Designing a minibinder against a Desulfitobacterium sensory transduction regulator

The binder covers a patch of this regulator made of helices, a proline-containing loop and a few strand residues. The patch is largely nonpolar, with charged side chains scattered through it. The binder has 68 residues and three helices. Every structure and outcome here is computed, so a prediction rather than an assay decides each verdict.

Target sequence: MANHRRKIEEILDSEGWSYRKTERDIRLIASFGAHKWKMNLHCTDKGHVSCWAAYPWPVPENRRSSLLAGLNELNLQQQRGCFLFSPAHGKVLYRCGVQILDDYASYEAIRDLLLTGAALTEVNWNPVYRLIFGINEEAAHSRLTEEVNHGE

Starting binder: DDEDKERYKKEMEIKKEALEVLKKFAETDPEAKEVYDADKKLYEEYKKKGRFYSSFFTREQALAQAAQ

A model of the two together, with the target as the first chain:
């Protein structure tokens, strides 16, 4: 619904964020310290709002299998949202969503979604980096976890 | 101390390897070129400082934000 999307734009304006609109989503560049990354907000007619963040690093094909195992372990620790590998983008994404039910809740929920999504993306910057480029640590962890889970 | 020095050494090796990977992507993709240039600059800064800091949030602050 254009109503929810317009409210998101008002929040971004109020918070001082620079963004660009497309037919489908709202696009912005988040920046914390030396880290910069793309973020997208998408809103459906029924008030489902999703926040997507993209880590900037392309993932080499030979890292994809171990990366997926590492992302699963990372996701087990998350209270909100999840980290995903996108084959179409060749990158790790973070996604979180919220359902908006009324105008007041929609403002606070959208603001919370944006700020928490950005904060969680930043907090996990080095962990995700290590999952993509760290060769032995995450693979060893995944093997130990798999062995414990399967027991005797 | 020794564990901190070893952790730093491991992280710097990962970053060096990541730069080699990113450099290859940068040869054909302008977006990857920007990523490579930014990460290379950060790598050199970390190497000079001898530690990793590039985040405005601490982990504790970010978790507190997410828990509200």
């Amino acid at each position: 619904m254009a109503n929810h999307r317009r409210k998101i734009e008002e929040i971004l304006d109020s918070e001082g964020w620079s963004y660009r609109k497309t037919e489908r989503d709202i696009r912005l560049i988040a920046s914390f310290g030396a880290h910069k990354w793309k973020m997208n907000l998408h809103c459906t007619d029924k008030g489902h709002v999703s926040c997507w963040a993209a880590y900037p690093w392309p993932v080499p094909e030979n890292r994809r299998s171990s990366l997926l195992a590492g992302l699963n372990e990372l996701n087990l620790q998350q209270q909100r949202g999840c980290f995903l590998f996108s084959p179409a983008h060749g990158k790790v994404l973070y996604r979180c969503g919220v359902q908006i039910l009324d105008d007041y809740a929609s403002y606070e929920a959208i603001r919370d979604l944006l700020l928490t999504g950005a904060a969680l993306t930043e907090v996990n910057w080095n962990p995700v980096y290590r999952l993509i480029f760290g060769i032995n640590e995450e693979a060893a962890h995944s093997r130990l976890t798999e062995e414990v889970n399967h027991g005797e | 101390d020794d564990e901190d020095k070893e952790r730093y050494k491991k992280e710097m090796e990962i970053k060096k390897e990541a730069l080699e990977v990113l450099k290859k992507f940068a040869e054909t993709d302008p977006e990857a070129k920007e990523v490579y240039d930014a990460d290379k600059k950060l790598y050199e800064e970390y190497k000079k400082k001898g530690r990793f800091y590039s985040s405005f949030f601490t982990r504790e602050q970010a978790l507190a934000q997410a828990a509200q």

A script chooses the replacements, all of them in the binder. Each design is made from the working design, meaning the best so far, and is compared with it.

1. Q: Binder D39, in helix 2, hydrogen-bonds to target W57, while A66, in helix 3, grazes target R80, T116 and L120. What do D39->I and A66->L do together? A: The design underperforms in silico and is dropped. It has no reliable placement on the target, so its contacts are unknown. Isoleucine cannot make the side-chain hydrogen bond and leucine needs more room than alanine; either could be responsible.

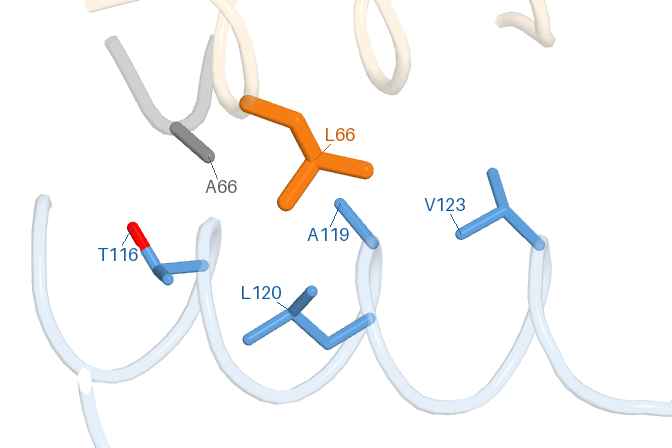
A66->L near target T116, A119, L120 and V123, with the old side chain in gray, the new one in orange and target residues in blue. Throughout, dashed lines are the polar contacts of just the one model drawn; the discussion ignores those that don't recur across predictions.

2. Q: Binder K15, in helix 1, rests against target Y129, and Q65, in helix 3, lightly brushes target D112, L115 and T116. How does the pair K15->W and Q65->I fare? A: It is a predicted loss, and the start remains the working design. The binding arrangement is uncertain. A rigid tryptophan may fit poorly where a flexible lysine lay, but this design cannot separate the two replacements.

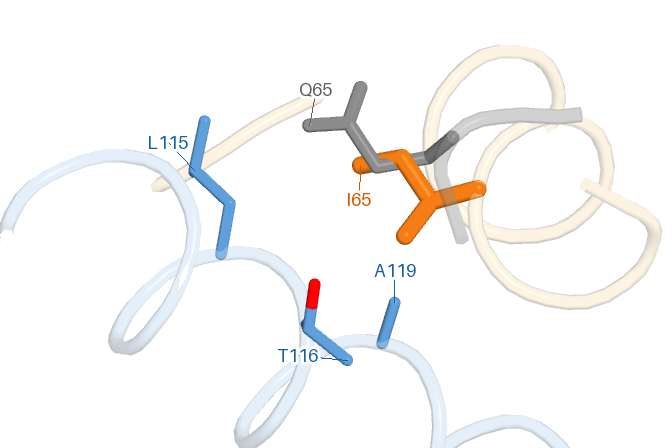
Q65->I beside target L115, T116 and A119.

3. Q: Binder F25, in helix 1, lies against target P58 and P60. What follows from F25->L? A: The replacement is predicted to be harmful and is not kept. The model cannot place this binder with confidence. Aromatic faces stack well on proline rings, so leucine, though still hydrophobic, probably offers too little flat surface.

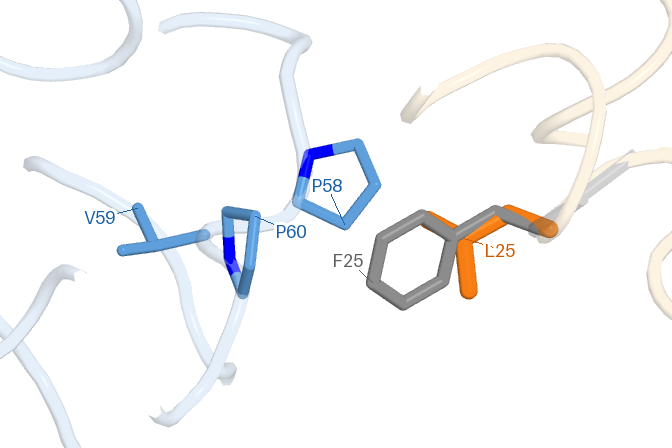
F25->L near target P58, V59 and P60, with the variant overlaid on the earlier design's pose.

4. Q: Binder Q65 makes only glancing contact with target D112, L115 and T116. What about Q65->Y alone? A: It scores below the working design and is discarded. No dependable complex emerges. Since glutamine touches so little, the likelier problem is accommodating a large ring against this target helix.

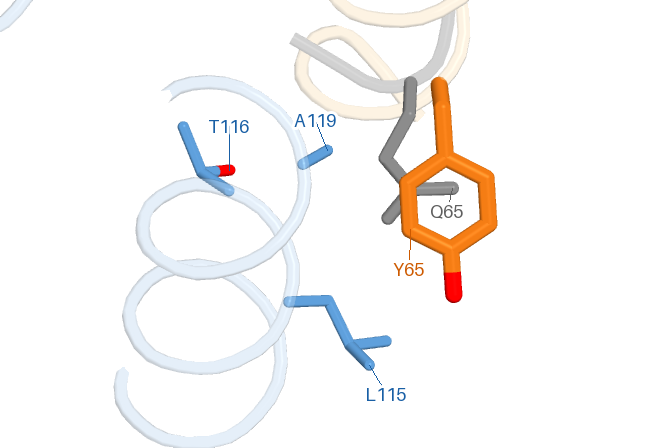
Q65->Y beside target L115, T116 and A119.

5. Q: Binder F56, in the loop before helix 3, leans on target F32, and Q65 skims target D112, L115 and T116. What comes of F56->Y with Q65->E? A: The pair is predicted to be harmless but brings no clear gain, so the working design stands. The binder shifts, and neither new residue keeps a consistent contact. Binder E11 stops packing against target R130, and I14 leaves target F133 and G134. These losses do not explain why the outcome holds level.

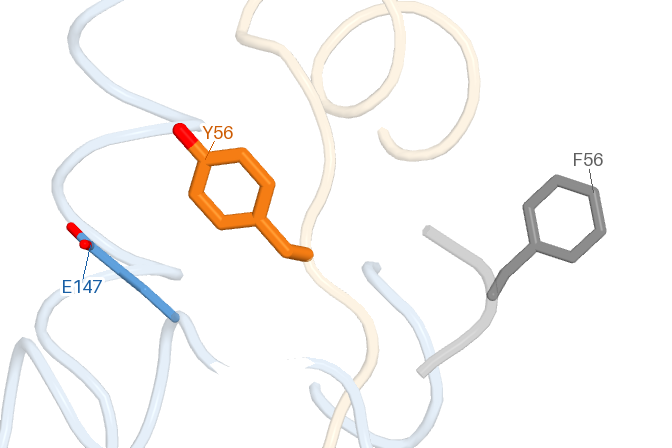
F56->Y with target E147, the old binder overlaid on the new pose.

6. Q: In helix 1, binder E11 lies along target R130 and forms a salt bridge with it, while E17 just reaches target F133 and I135. What is the effect of E11->A and E17->D? A: Together they are expected to reduce affinity, and neither is kept. The binder's position is unresolved. Alanine removes the charge that pairs with arginine, and aspartate favors helices less than glutamate does, so both are plausible causes.

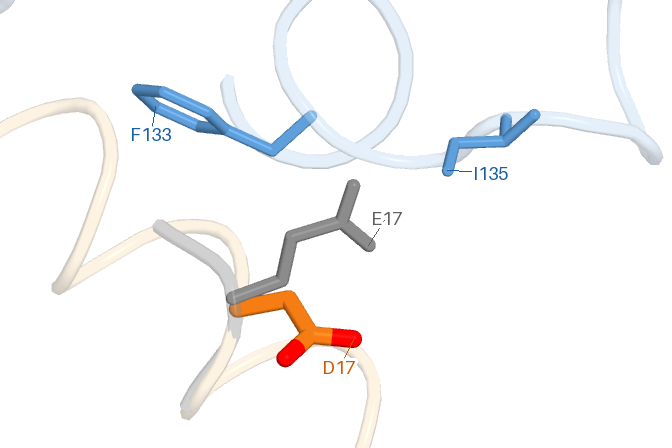
E17->D near target F133 and I135, with the variant overlaid on the earlier design's pose.

7. Q: Binder D39 hydrogen-bonds to target W57. How does D39->T compare? A: This design underperforms in silico and is set aside, with no trustworthy pose to inspect. Threonine can form hydrogen bonds, but it lacks aspartate's charge and geometry. Both it and the isoleucine of design 1 also branch close to the backbone, which helices tend to dislike. The position probably relies on the carboxylate.

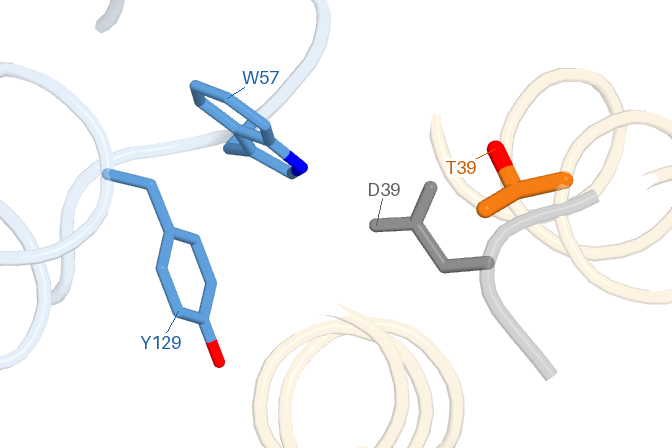
D39->T near target W57 and Y129.

8. Q: Binder E11 pairs with target R130, and L42, in helix 2, sits against target A34. What happens with E11->Q and L42->H? A: The result is a predicted loss, leaving the working design unchanged. Where the binder sits is unclear. Glutamine keeps glutamate's shape without its charge, and histidine brings polarity to a nonpolar contact. Either may contribute.

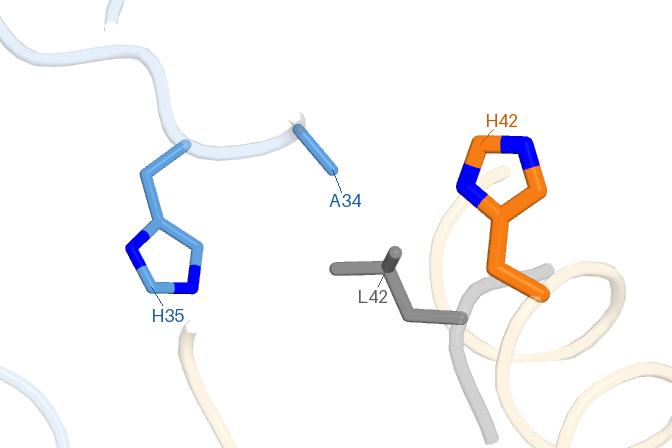
L42->H near target A34 and H35, with the variant overlaid on the earlier design's pose.

9. Q: Binder L42 covers the methyl group of target A34. What does L42->Q do by itself? A: It is predicted to be harmful and is not carried forward. The prediction settles on no convincing arrangement. A methyl group offers an amide no hydrogen-bonding partner, so the position likely prefers a nonpolar side chain, which also fits design 8.

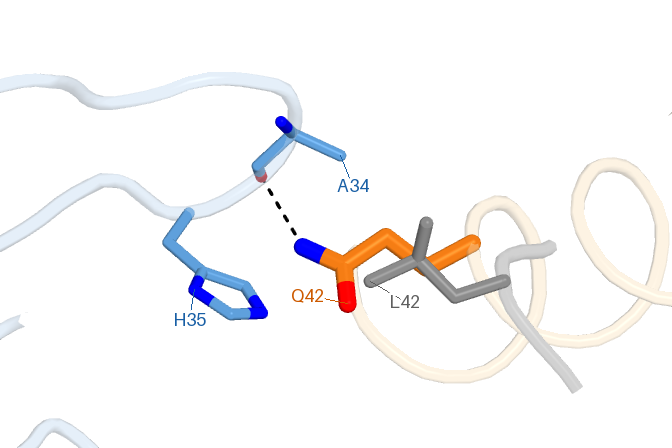
L42->Q near target A34 and H35.

10. Q: Binder S55, in the loop before helix 3, is in faint contact with target E122. Where does S55->K land? A: It scores below the working design and is dropped. Its placement is unreliable, so there is no evidence of a salt bridge, despite the opposite charges. Lysine may crowd the loop, or serine may help hold the loop's shape.

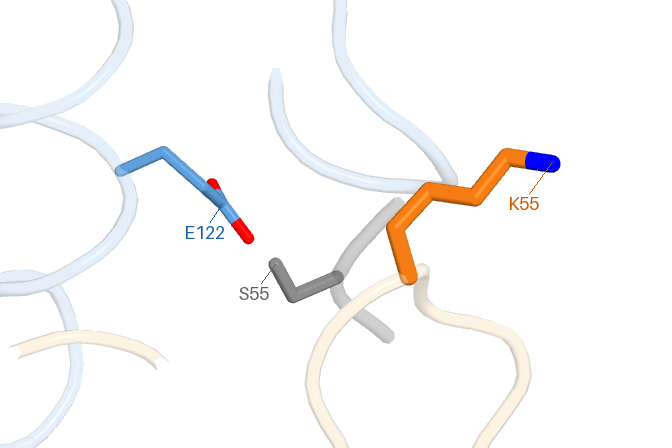
S55->K near target E122, with the variant overlaid on the earlier design's pose.

11. Q: Binder I14, in helix 1, nestles among target Y129, R130, F133 and G134, while Q65 grazes target D112, L115 and T116. What do I14->M and Q65->I produce? A: The pair outperforms the start in silico and becomes the working design. M14 keeps the same neighbors, and I65 now presses against target L115 and T116. The backbones of binder F56 and F57 gain hydrogen bonds to target E122, which F57 also packs against, while binder R59 loses its packing with target V123. Flexible methionine may fit its niche better, and isoleucine may supply compact nonpolar surface, but neither is tested alone. Q65->I also appears in design 2, so that loss may stem from K15->W, or I65 may need M14.

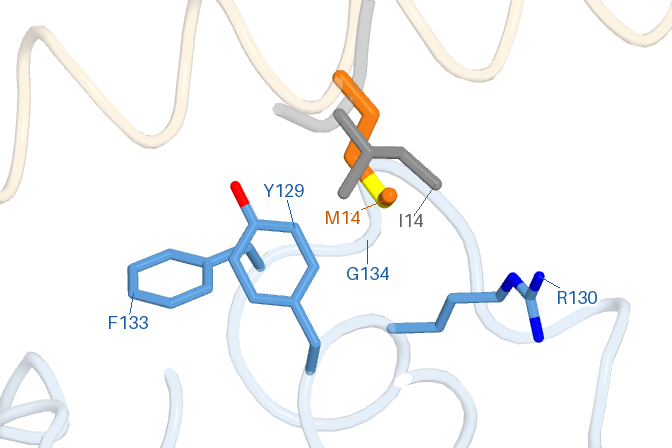
I14->M among target Y129, R130, F133 and G134.

12. Q: In the working design, binder E11 has its salt bridge to target R130, and R59, in helix 3, hydrogen-bonds to target N124. How do E11->N and R59->Q fare? A: They bring a large predicted loss and are discarded. No firm pose remains. Both swap a charged side chain for a shorter neutral one that may not reach its partner. Every design that neutralizes E11 loses ground, suggesting that the salt bridge matters, although each carries another replacement too.

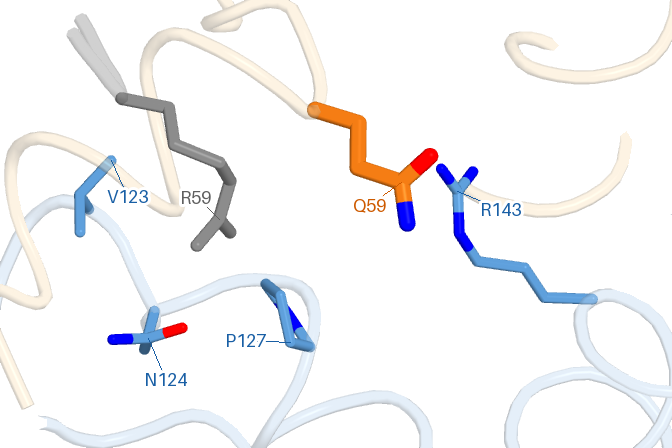
R59->Q near target V123, N124, P127 and R143, with the variant overlaid on the earlier design's pose.

13. Q: Binder R7 and Y8, early in helix 1, have no lasting contact with the target. What results from R7->N and Y8->F? A: This design scores far above the working design and takes its place. Neither new residue touches the target consistently, and binder A18 and F56 actually lose contact with target Y129 and G33, respectively. The contacts do not explain the gain. An effect on the binder's own fold or charge is possible.

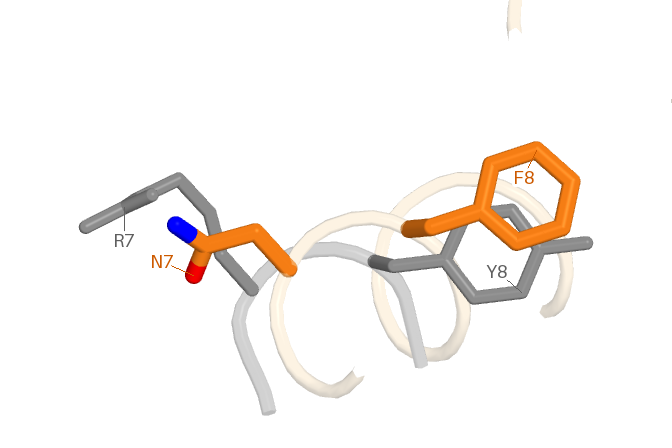
R7->N and Y8->F, with no target residue close enough to be drawn.

14. Q: In helix 1, binder A18 meets target F133, and F25 rests on target P58 and P60. What is the outcome of A18->P with F25->Y? A: The pair is expected to reduce affinity sharply and is not kept. The binder cannot be positioned reliably. Proline lacks the backbone NH that a helix needs, so it probably distorts this contact helix. The effect of tyrosine at 25 cannot be judged separately.

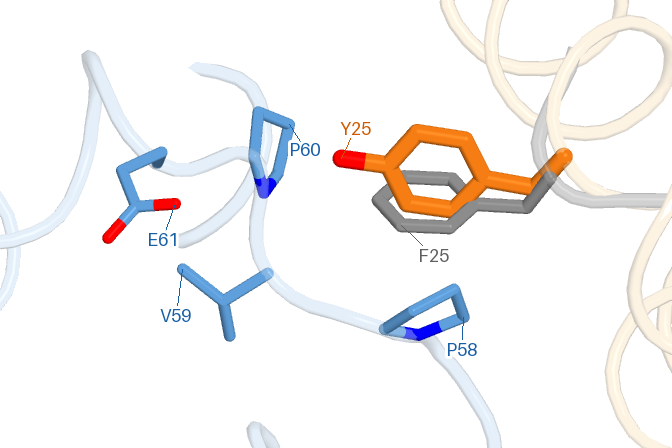
F25->Y near target P58, V59, P60 and E61.

15. Q: Binder V21, in helix 1, touches target P60 and F133. What does V21->Y do? A: It is predicted to be helpful and joins the working design. Y21 keeps both neighbors, adds packing against target P58 and hydrogen-bonds to that residue's backbone. The ring likely fills space that valine leaves open, with the hydroxyl anchoring it. Elsewhere, binder L42 gains contact with target A34, and F56 with target G33 and E122. In exchange, binder F25 leaves target P60, F57 leaves target A118, and E31 loses its salt bridge to target K91.

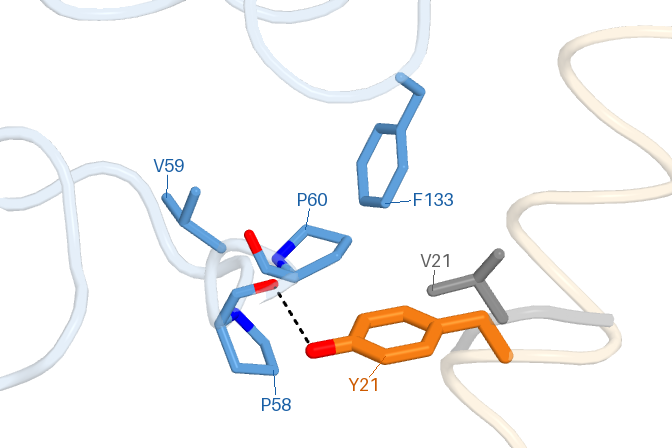
V21->Y among target P58, V59, P60 and F133.

16. Q: Binder L22, in helix 1, fits against target W57, P58 and F133, and V35, in helix 2, against target P56. How do L22->V and V35->Q turn out? A: The design underperforms in silico by a wide margin and is dropped. The binder shifts, and V22 loses target W57 and only skims P58 and F133, while Q35 still meets target P56. Binder A18 regains target Y129, and F56 stops packing against target E122. Valine seems too short for this hydrophobic cluster, though the polar glutamine may share the blame.

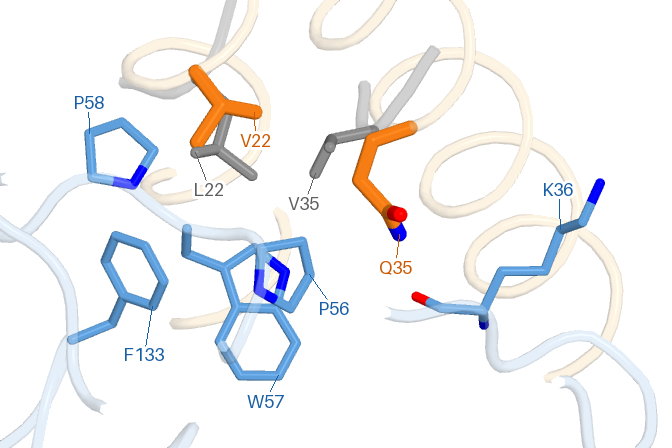
L22->V and V35->Q near target K36, P56, W57, P58 and F133.

The best overall is design 15, which carries R7->N, Y8->F, I14->M, V21->Y and Q65->I. It scores far above the start, and its interface is predicted with confidence.

Final binder: DDEDKENFKKEMEMKKEALEYLKKFAETDPEAKEVYDADKKLYEEYKKKGRFYSSFFTREQALAIAAQ

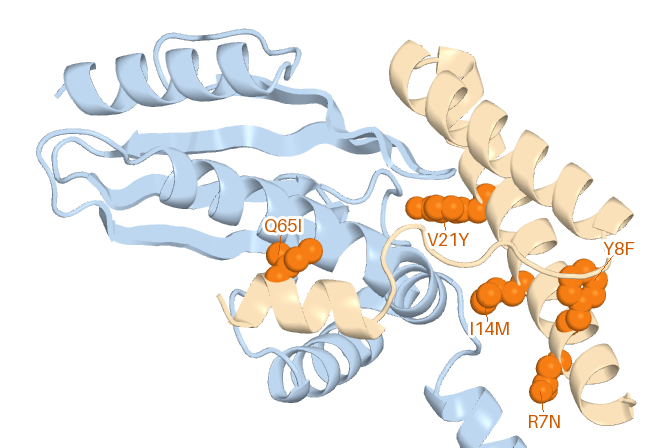
The final complex, with the target in pale blue, the binder in pale orange and the side chains that differ from the start as orange spheres.

The predictions favor a binder whose first helix covers target W57, P58, P60, Y129 and F133 with nonpolar surface. That means methionine at binder position 14, alanine at 18, leucine at 22, phenylalanine at 25 and a tyrosine at 21 that also bonds to the target backbone. Helix 2 offers nonpolar V35 and L42 to target P56 and A34. Binder F56 and F57 cover target F32, and A62 and I65 lie along the target helix from L115 to V123.

The favored polar anchors are binder D39 with target W57, E11 with target R130, E31 with target K38, and the binder loop's backbone with target E122. Binder N7 and F8 are favored as a pair despite lying outside the interface.

Single replacements in the starting design argue against leucine at binder position 25, threonine at 39, glutamine at 42, lysine at 55 and tyrosine at 65. Paired replacements argue, less directly, against a neutral residue at 11, tryptophan at 15, proline at 18 and a shorter side chain at 22.